Nanobody variants against UniProt O67189

The starting design was a 120-residue nanobody (VHH), modeled against a mostly helical surface of the protein with UniProt accession O67189. All structures and outcomes here came from computation, not from an assay.

Target sequence: METTIFQFQKTFFTKPPKERVFVLHGEEQYLIRTFLSKLKEKYGENYTVLWGDEISEEEFYTALSETSIFGGSKEKAVVIYNFGDFLKKLGRKKKEKERLIKVLRNVKSNYVFIVYDAKLQKQELSSEPLKSVASFGGIVVANRLSKERIKQLVLKKFKEKGINVENDALEYLLQLTGYNLMELKLEVEKLIDYASEKKILTLDEVKRVAFSVSENVNVFEFVDLLLLKDYEKALKVLDSLISFGIHPLQIMKILSSYALKLYTLKRLEEKGEDLNKAMESVGIKNNFLKMKFKSYLKANSKEDLKNLILSLQRIDAFSKLYFQDTVQLLRDFLTSRLEREVVKNTSHGG

Starting binder: QLQLVETGGGLVKPGGSLRLSCVVSGFTFSSYEMAWVRQAPGKELEWVSDISLSGEHTYYADSVKGRFTISTDNAKNTLYLQMSSLKPEDTAVYYCARDTFFENTPFDYWGQGTQVTVSS

Structure prediction before any mutation:
């Protein structure tokens, strides 16, 4: 079937379709992200993300058929990014493409969402495997919202916070971001924080604040400390990053990426893969980074990494679903981990 | 259980008026923004109007500005759309939806819709 994302969302969350495999694409990537956020809320621990550029063919097929080990439900939502890169790994081999189509056609227990970061052209949608997915599953397009609607949404958000935005400031912000809702969400949040006491935004202020966040700050120092379990120092670095205007979503993105790579490396080691080759397969080729990842693997068990990934997913879900502050949720996570370390140290007396 | 129920649709001549209602149950009405969205035959869903949490700010698609008025009655958990100067182009199924656009998933809950037909 072929449909739009609002139509699909409307039906999927009330009366789920019999189809199990869906392609999500479109110019309005914010709408895809928000759909996936609701999907993650629904499925919780049964929501799984796969990166097509980072996983093997066997891992991919196992994940499509694998039932959940969390809770009583067997059903999972499997979300696939970078599917084009996965297809490149398969190459032009007709048998491998036919196998992929057969596996996708026969998904019975899970829902599978193949997510593209752009609108696909007709030629791409007419090519295998997507042509077959359109037949036994669905193609969902997120079309661009009108510029007028985007302007109204942004203005409404400022007005809800009691902030008066000058018209030229608003127009500048819209043009700067190209009416991109994902970028607008981040910039609007920063501007609201900036104007929280003053309650007014001028053009000069938007020009200054909207560009000030592009500075390089060592998010990797924070990630390093957290993965080596130095939670006290990690808390101090986190506070510094926030004071420098680093958006917490950027911090979560990098930390989540590292956690997922480490978990993948643990799985590859269990399969007997050479660690150096495994690191290269997840994009870690620099000798310094290889040394750091070896340290992270030493400091964290597979269970530690699974629990970290789940905690990050919960933090992201709570910040979006319950309107809780991402920074505070991350602080609470680190504080809880620090308290656990203190309890271990004080109970070790004997 | 969360429910959104639209009523007030019907057949009307061009230039006529209708008032649509959406009764909400299963969540705190004043905690969420509400919207009207319509779907004309063979066309995609089109946002029509929404209203701020306070009810003080209303927003309209260009195609309906000056002809439609959105409002709420928090005591009755009801969202309204007063439509006037109706045109054949307004023929559609009208849905009310819960709008959490920048905070969460936009239009995360929908009613079943009510048919509005504008013809002579």
């Amino acid at each position: 079937m072929e449909t739009t994302i609002f139509q699909f969302q409307k039906t999927f969350f009330t009366k789920p379709p019999k189809e199990r495999v869906f392609v999500l694409h479109g110019e309005e990537q914010y709408l895809i992200r928000t759909f996936l956020s609701k999907l993650k809320e629904k499925y919780g621990e049964n929501y799984t993300v796969l990166w097509g550029d980072e996983i093997s063919e066997e891992e991919f097929y196992t994940a499509l058929s694998e039932t959940s080990i969390f809770g009583g439900s067997k059903e999972k939502a499997v979300v696939i990014y970078n599917f084009g890169d996965f297809l490149k790994k398969l190459g032009r081999k007709k048998k491998e493409k036919e196998r992929l189509i057969k596996v996708l056609r026969n998904v019975k227990s899970n829902y599978v969402f193949i997510v593209y970061d752009a609108k696909l052209q007709k030629q791409e949608l007419s090519s295998e495997p997507l042509k077959s997915v359109a037949s036994f599953g669905g193609i969902v397009v997120a079309n661009r919202l009108s510029k007028e609607r985007i302007k109204q949404l942004v203005l409404k958000k400022f007005k809800e916070k009691g902030i008066n935005v000058e018209n030229d400031a608003l127009e500048y912000l819209l043009q700067l971001t190209g009416y991109n809702l994902m970028e607008l969400k981040l910039e609007v949040e920063k501007l609201i924080d900036y104007a929280s006491e003053k309650k007014i935004l001028t053009l000069d202020e938007v020009k200054r604040v909207a560009f000030s966040v592009s500075e390089n700050v060592n998010v990797f120092e924070f990630v390093d400390l957290l993965l080596l379990k130095d939670y006290e120092k990690a808390l101090k670095v986190l506070d510094s990053l926030i004071s420098f205007g680093i958006h917490p979503l950027q911090i979560m993105k990098i930390l989540s990426s590292y956690a997922l790579k480490l978990y993948t490396l643990k799985r590859l080691e269990e399969k007997g893969e050479d660690l150096n080759k495994a690191m290269e397969s997840v994009g870690i080729k620099n000798n310094f980074l290889k040394m750091k990842f070896k340290s992270y693997l030493k400091a964290n068990s597979k269970e530690d990494l699974k629990n970290l990934i789940l905690s990050l997913q919960r933090i992201d879900a709570f910040s979006k679903l319950y309107f809780q502050d991402t920074v505070q949720l991350l602080r609470d996570f680190l504080t809880s981990r620090l308290e656990r370390e203190v309890v271990k140290n004080t109970s070790h007396g004997g | 259980q969360l429910q959104l129920v639209e009523t007030g649709g019907g057949l009307v001549k061009p230039g006529g008026s209708l008032r649509l209602s959406c009764v909400v149950s299963g969540f705190t009405f004043s905690s969420y923004e509400m919207a009207w969205v319509r779907q004309a035959p063979g066309k995609e869903l089109e946002w029509v109007s929404d209203i701020s949490l306070s009810g003080e700010h209303t927003y309209y698609a260009d195609s309906v500005k000056g002809r439609f008025t959105i409002s709420t009655d928090n005591a009755k958990n009801t969202l309204y759309l007063q439509m006037s100067s109706l045109k054949p182009e307004d023929t559609a199924v009208y849905y009310c939806a819960r709008d959490t656009f920048f905070e969460n998933t936009p239009f995360d809950y929908w009613g079943q819709g009510t048919q509005v037909t504008v013809s002579s």

Numbering runs sequentially along each chain and follows no antibody scheme. In the binder's CDR3 loop, Phe101 lay against target Tyr30, Leu31, Leu145, Leu153 and Leu181, while binder Phe102 lay against target Leu153, Val154, Lys157, Leu181 and Lys185. Binder Glu33, Asp50, Asp99 and Glu103 formed salt bridges with a basic patch made of target Arg149, Lys156 and Lys157. The framework also took part, with binder Leu45 against target Phe6 and Gln7, and binder Trp47 against target Arg149 and Gln152. This design was the first baseline, meaning the best design so far, on which each step was built.

Step 1. The binder with His57Trp was predicted to be a comparable hit to the baseline. In CDR2, histidine had rested against target Lys159, and the larger tryptophan ring did the same. Contacts also appeared between binder Leu53 and target Glu160, and between binder Tyr59 and target Gln152, but brought no clear benefit. His57 was kept.

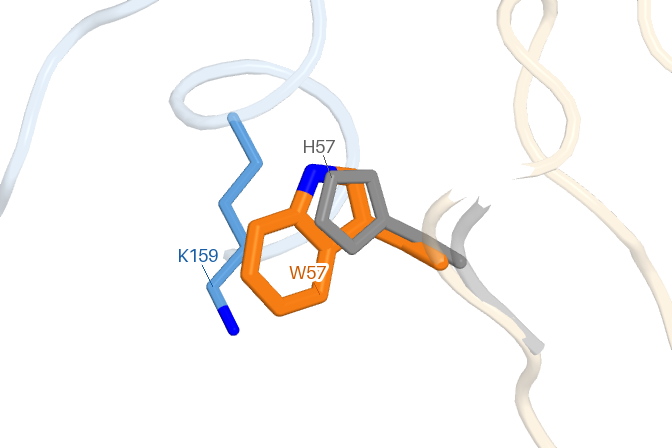
His57Trp beside target Lys159, with the old side chain in gray, the new one in orange and the target in blue. The close-ups each come from a single predicted structure, whose polar contacts are dashed; the text follows the consensus of the predictions, so the two can differ.

Step 2. The Ser52Phe variant was predicted to lose a great deal of affinity. This CDR2 serine had made no consistent contact with the target, yet with phenylalanine the binder could not be placed reliably. A bulky ring may not have fitted the space around the loop. The swap was dropped.

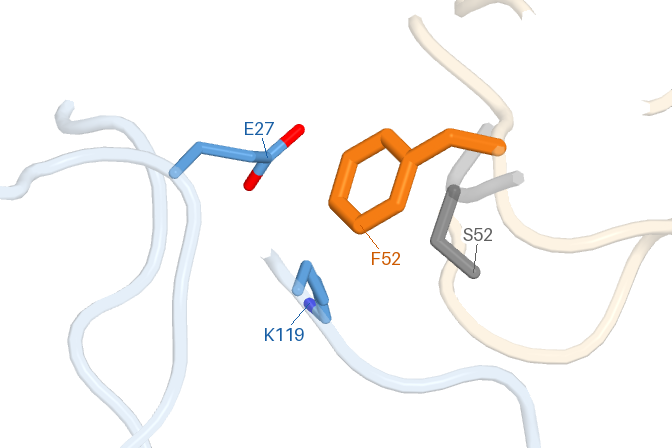
Ser52Phe with target Glu27 and Lys119, the old binder overlaid on the new pose.

Step 3. Introducing Ser52Val gave much looser predicted binding. Where serine had simply lacked a regular target partner, valine left the whole binding arrangement uncertain. Valine is fairly small, so the cause may have been its branched shape or the loss of the hydroxyl. The starting design remained the baseline.

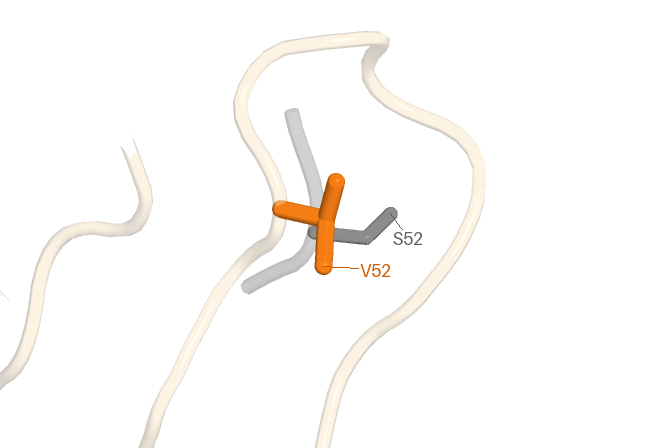
Ser52Val, the old binder overlaid on the new pose, with no target residue in drawing range.

Step 4. When Ser52Thr was modeled, the complex was greatly stabilized. Unlike serine, threonine settled against target Glu160. Binder Leu53 also reached Glu160 and binder Tyr59 reached target Gln152, although both contacts had appeared in step 1 without a gain. Threonine is branched like valine but keeps serine's hydroxyl, which suggested that a little extra bulk helped as long as the polar group stayed. Ser52Thr entered the baseline.

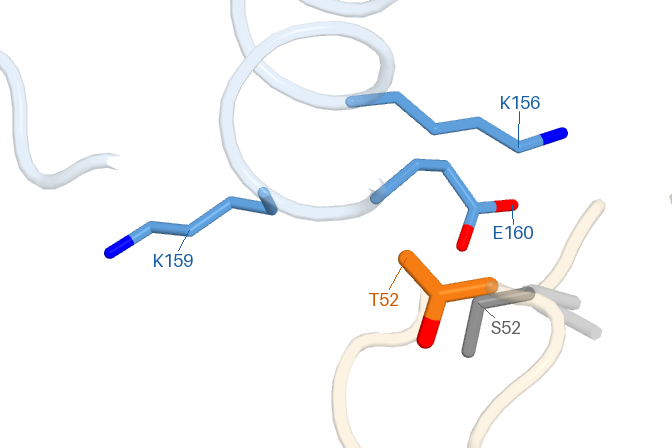
Ser52Thr with target Lys156, Lys159 and Glu160.

Step 5. The binder with Tyr59Asp was a far weaker predicted hit than the baseline. The CDR2 tyrosine had covered target Gln152, Leu155 and Lys156, whereas the aspartate variant had no dependable placement. An acid might seem suited to the nearby lysine, but it probably could not replace a broad ring lying along the helix. Tyr59 stayed.

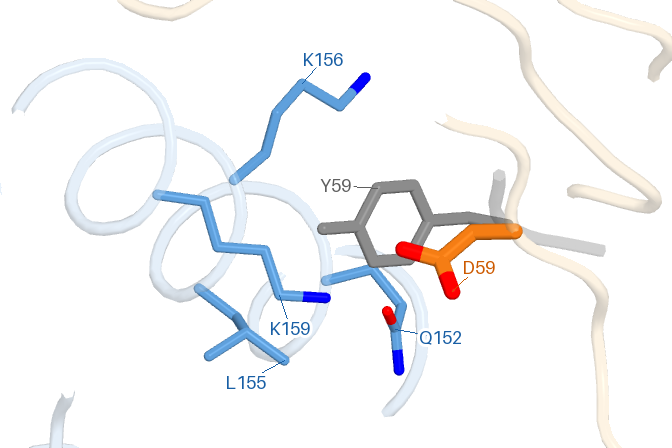
Tyr59Asp with target Gln152, Leu155, Lys156 and Lys159.

Step 6. The Asn104Ser + Asp108Trp variant lost much of its computed affinity. In CDR3, Asn104 had only grazed target Tyr30 and Thr34, and Asp108 had made a backbone hydrogen bond to target Lys38. The new complex was too uncertain for its contacts to be read. Trading an acid near a lysine for a large ring could have been costly, but the effects of the two swaps could not be separated. Neither was kept.

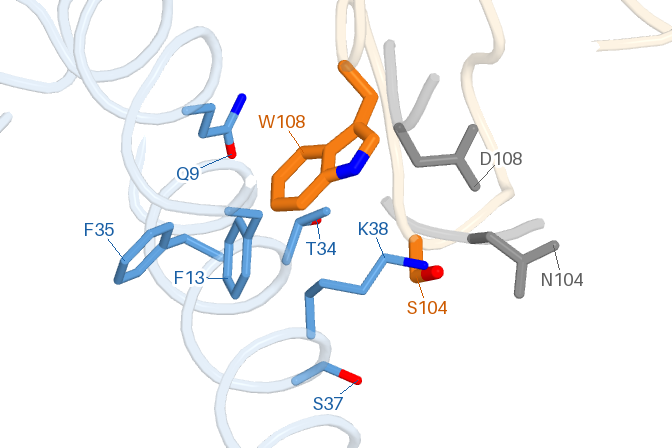
Asn104Ser + Asp108Trp with target Gln9, Phe13, Thr34, Phe35, Ser37 and Lys38.

Step 7. With His57Asn introduced, predicted binding became much looser. Histidine had leaned on target Lys159, and with asparagine no well-defined complex emerged. Since tryptophan had been tolerated in step 1, the position seemed to prefer an aromatic ring, which offers a flat face to the hydrocarbon part of a lysine. The baseline was unchanged.

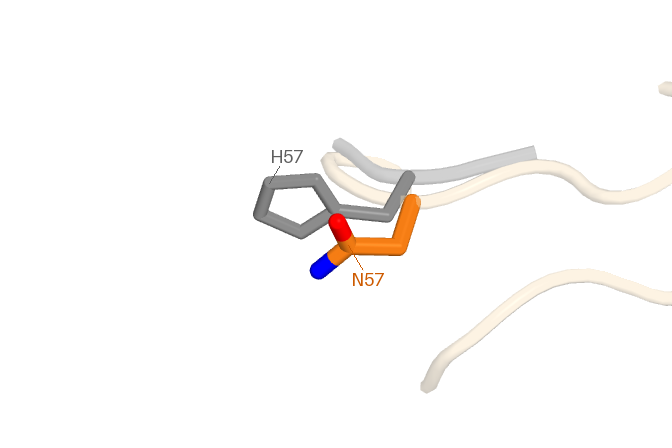
His57Asn, the old binder superposed on the new pose, with no target residue near enough to draw.

Step 8. When Asp50Arg was modeled, the complex was severely destabilized. This CDR2 aspartate had formed salt bridges with target Arg149 and Lys156, and the arginine variant found no convincing fit. A longer, positive side chain would remove those pairings and probably repel both partners. Asp50 was retained.

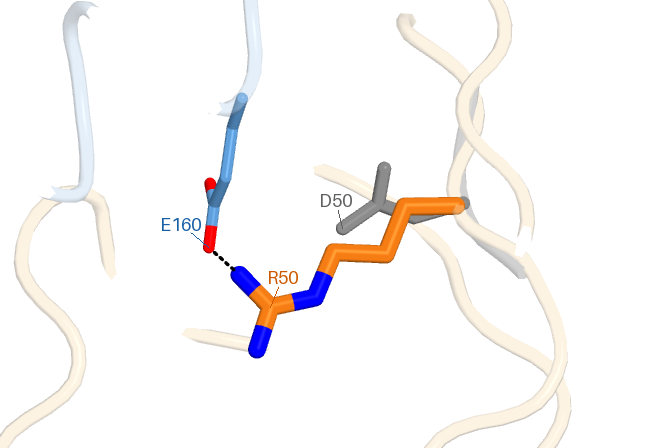
Asp50Arg with target Glu160, the old binder overlaid on the new pose.

Step 9. The binder with His57Asp + Thr105His was predicted to be a much weaker hit. His57 had contacted target Lys159, while Thr105 in CDR3 had sat against target Thr34 and Lys38 and hydrogen-bonded to the Thr34 backbone. No contacts could be trusted afterward. Step 7 made the loss of the ring at position 57 a plausible cause, but crowding at position 105 could also have contributed. Both swaps were dropped.

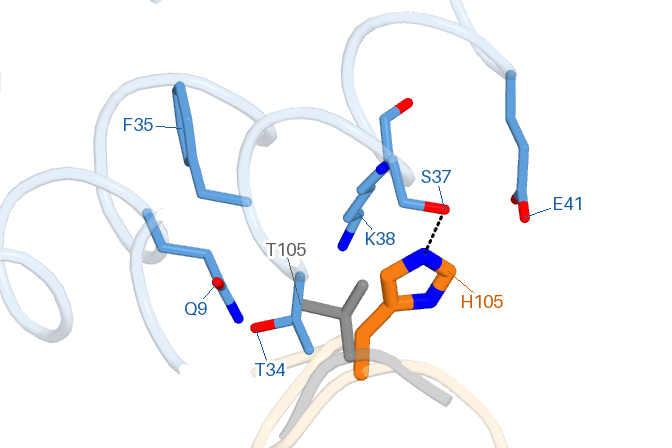
Thr105His with target Gln9, Thr34, Phe35, Ser37, Lys38 and Glu41.

Step 10. The Phe102Trp + Asn104Gly variant gained predicted affinity. Tryptophan kept phenylalanine's contacts with target Leu153, Val154, Lys157, Leu181 and Lys185, including the backbone hydrogen bond to Lys185. It added a hydrogen bond to the Leu153 backbone, presumably through the ring NH that phenylalanine lacks. Gly104 only brushed target Thr34, and binder Thr105 picked up a contact with target Gln9. The new bond may have helped, as may glycine's freedom to bend the loop, but neither swap was tried alone. Both joined Thr52 in the baseline.

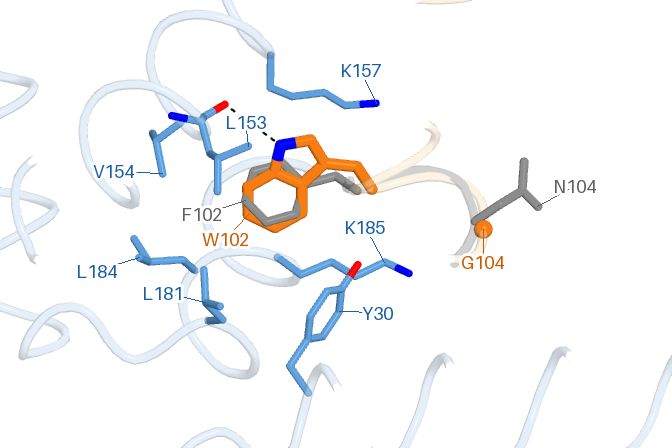
Phe102Trp + Asn104Gly with target Tyr30, Leu153, Val154, Lys157, Leu181, Leu184 and Lys185.

Step 11. Introducing Gly104Tyr led to far looser computed binding. Glycine's faint contact with target Thr34 was too minor to explain why the binder's position became so uncertain. The loop may have needed a small residue here, or a backbone turn that glycine and asparagine adopt more readily than tyrosine. Gly104 stayed.

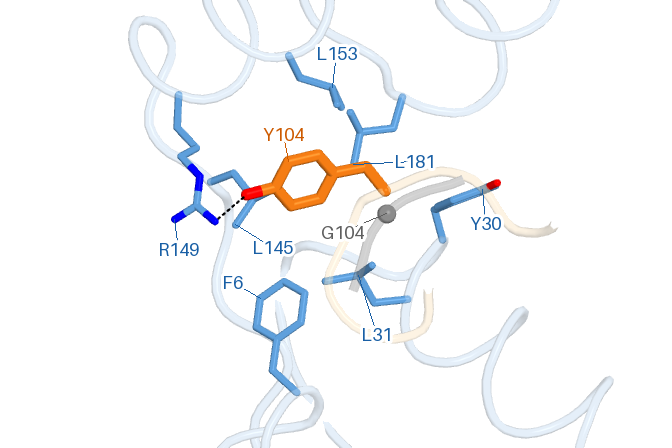
Gly104Tyr with target Phe6, Tyr30, Leu31, Leu145, Arg149, Leu153 and Leu181, the old binder overlaid on the new pose.

Step 12. When Thr52Tyr + Trp102Phe was modeled, the complex was strongly destabilized. Thr52 had fitted against target Glu160 and Trp102 had bonded to the backbone of target Leu153, but the variant gave no reliable arrangement. Tyrosine at position 52 recalled the poorly tolerated phenylalanine of step 2, while the ring at position 102 lost its hydrogen-bond donor. Either could have mattered, and neither swap was carried forward.

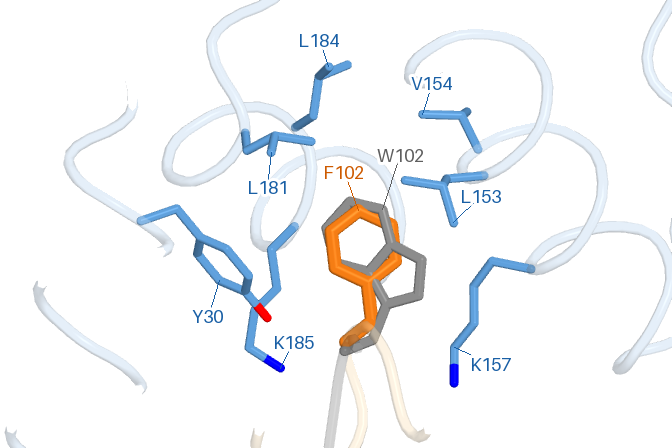
Trp102Phe with target Tyr30, Leu153, Val154, Lys157, Leu181, Leu184 and Lys185.

Step 13. The binder with Trp102Phe + Phe107Gln was a much weaker hit in the predictions. Phe107 in CDR3 had rested on target Phe6 and made a backbone hydrogen bond to target Gln9. The variant's interface could not be defined. Polar glutamine was probably a poor partner for Phe6, but its effect was confounded with the loss of Trp102. The baseline stood.

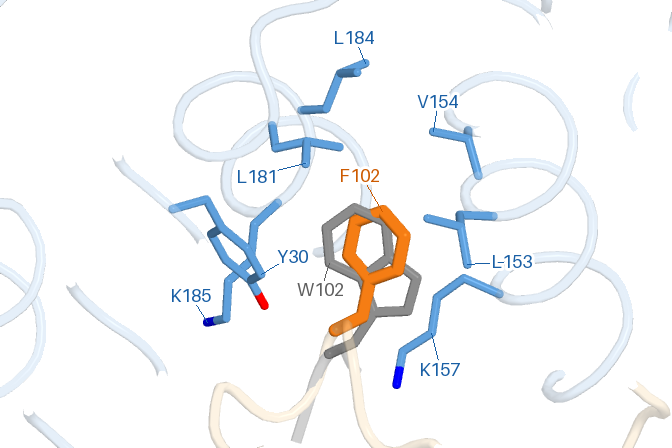
The Trp102Phe swap of this pair, among target Tyr30, Leu153, Val154, Lys157, Leu181, Leu184 and Lys185.

Step 14. The Phe101Tyr + Trp102Phe variant was predicted to lose affinity sharply. Phe101 had been nestled among target Tyr30, Leu145, Leu153 and Leu181, where an added hydroxyl might be costly to bury, though the new model was too uncertain to show this. Steps 12 to 14 all paired Phe102 with Gly104, a combination never examined by itself, so it might have contributed to all three losses. Phe101 and Trp102 were kept.

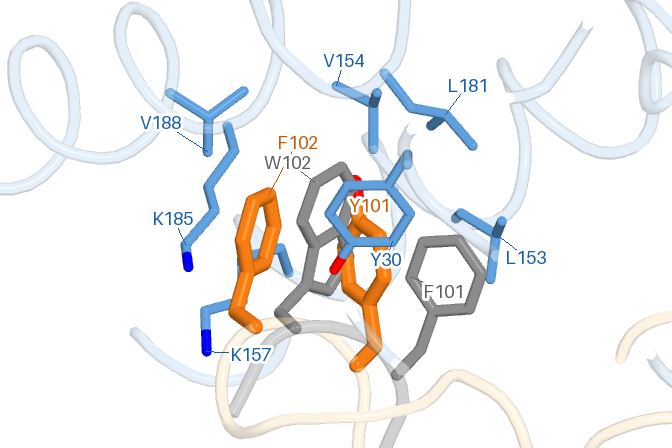
Phe101Tyr + Trp102Phe with target Tyr30, Leu153, Val154, Lys157, Leu181, Lys185 and Val188.

Step 15. Introducing Leu53Arg gave tighter predicted binding. In CDR2, arginine preserved leucine's packing and backbone hydrogen bond with target Glu160 and added a salt bridge to it. That pairing apparently outweighed the nearby positive charge of target Lys161 and the loss of hydrogen bonds elsewhere, from binder Thr105 to target Thr34 and from binder Pro106 to target Gln9. Leu53Arg entered the baseline.

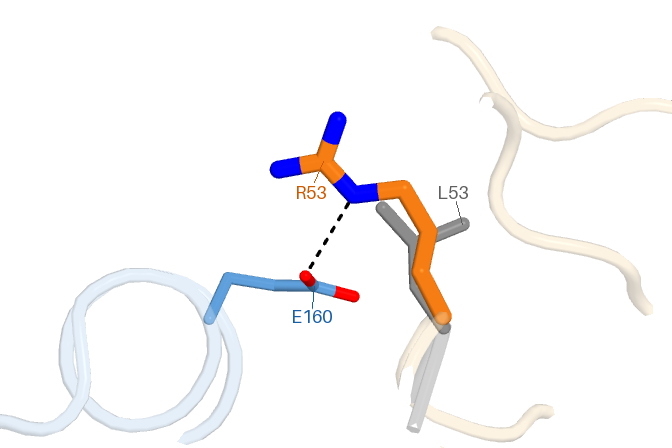
Leu53Arg with target Glu160.

The best design overall carried Ser52Thr + Leu53Arg + Phe102Trp + Asn104Gly. It ranked far above the start in predicted binding, and its interface was modeled with confidence.

Final binder: QLQLVETGGGLVKPGGSLRLSCVVSGFTFSSYEMAWVRQAPGKELEWVSDITRSGEHTYYADSVKGRFTISTDNAKNTLYLQMSSLKPEDTAVYYCARDTFWEGTPFDYWGQGTQVTVSS

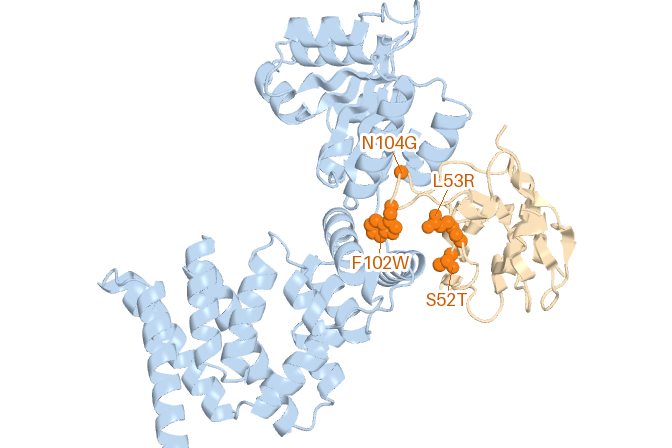
The whole final complex, with the target in pale blue, the binder in pale orange and the side chains that differ from the start as orange spheres.

Against this target, the predictions favored aromatic CDR3 residues on the hydrophobic surfaces: binder Phe101 among the target's leucines, Trp102 within bonding reach of the target Leu153 backbone, and Phe107 on target Phe6, with a small Gly104 in the loop. Support for the three rings came from their contacts and from paired swaps only. The basic patch was met by binder acids, with Asp50 pairing with target Arg149 and Lys156, Glu33 and Asp99 with target Lys156, and Glu103 with target Lys157.

Elsewhere in CDR2, the predictions favored a small, hydroxyl-bearing threonine at 52 and an arginine at 53, both facing target Glu160, along with a ring at 57 against target Lys159 and a tyrosine at 59 along the helix. They disfavored arginine at binder position 50, valine or a bulky ring at 52, short polar replacements for the rings at 57 and 59, and a large ring at 104.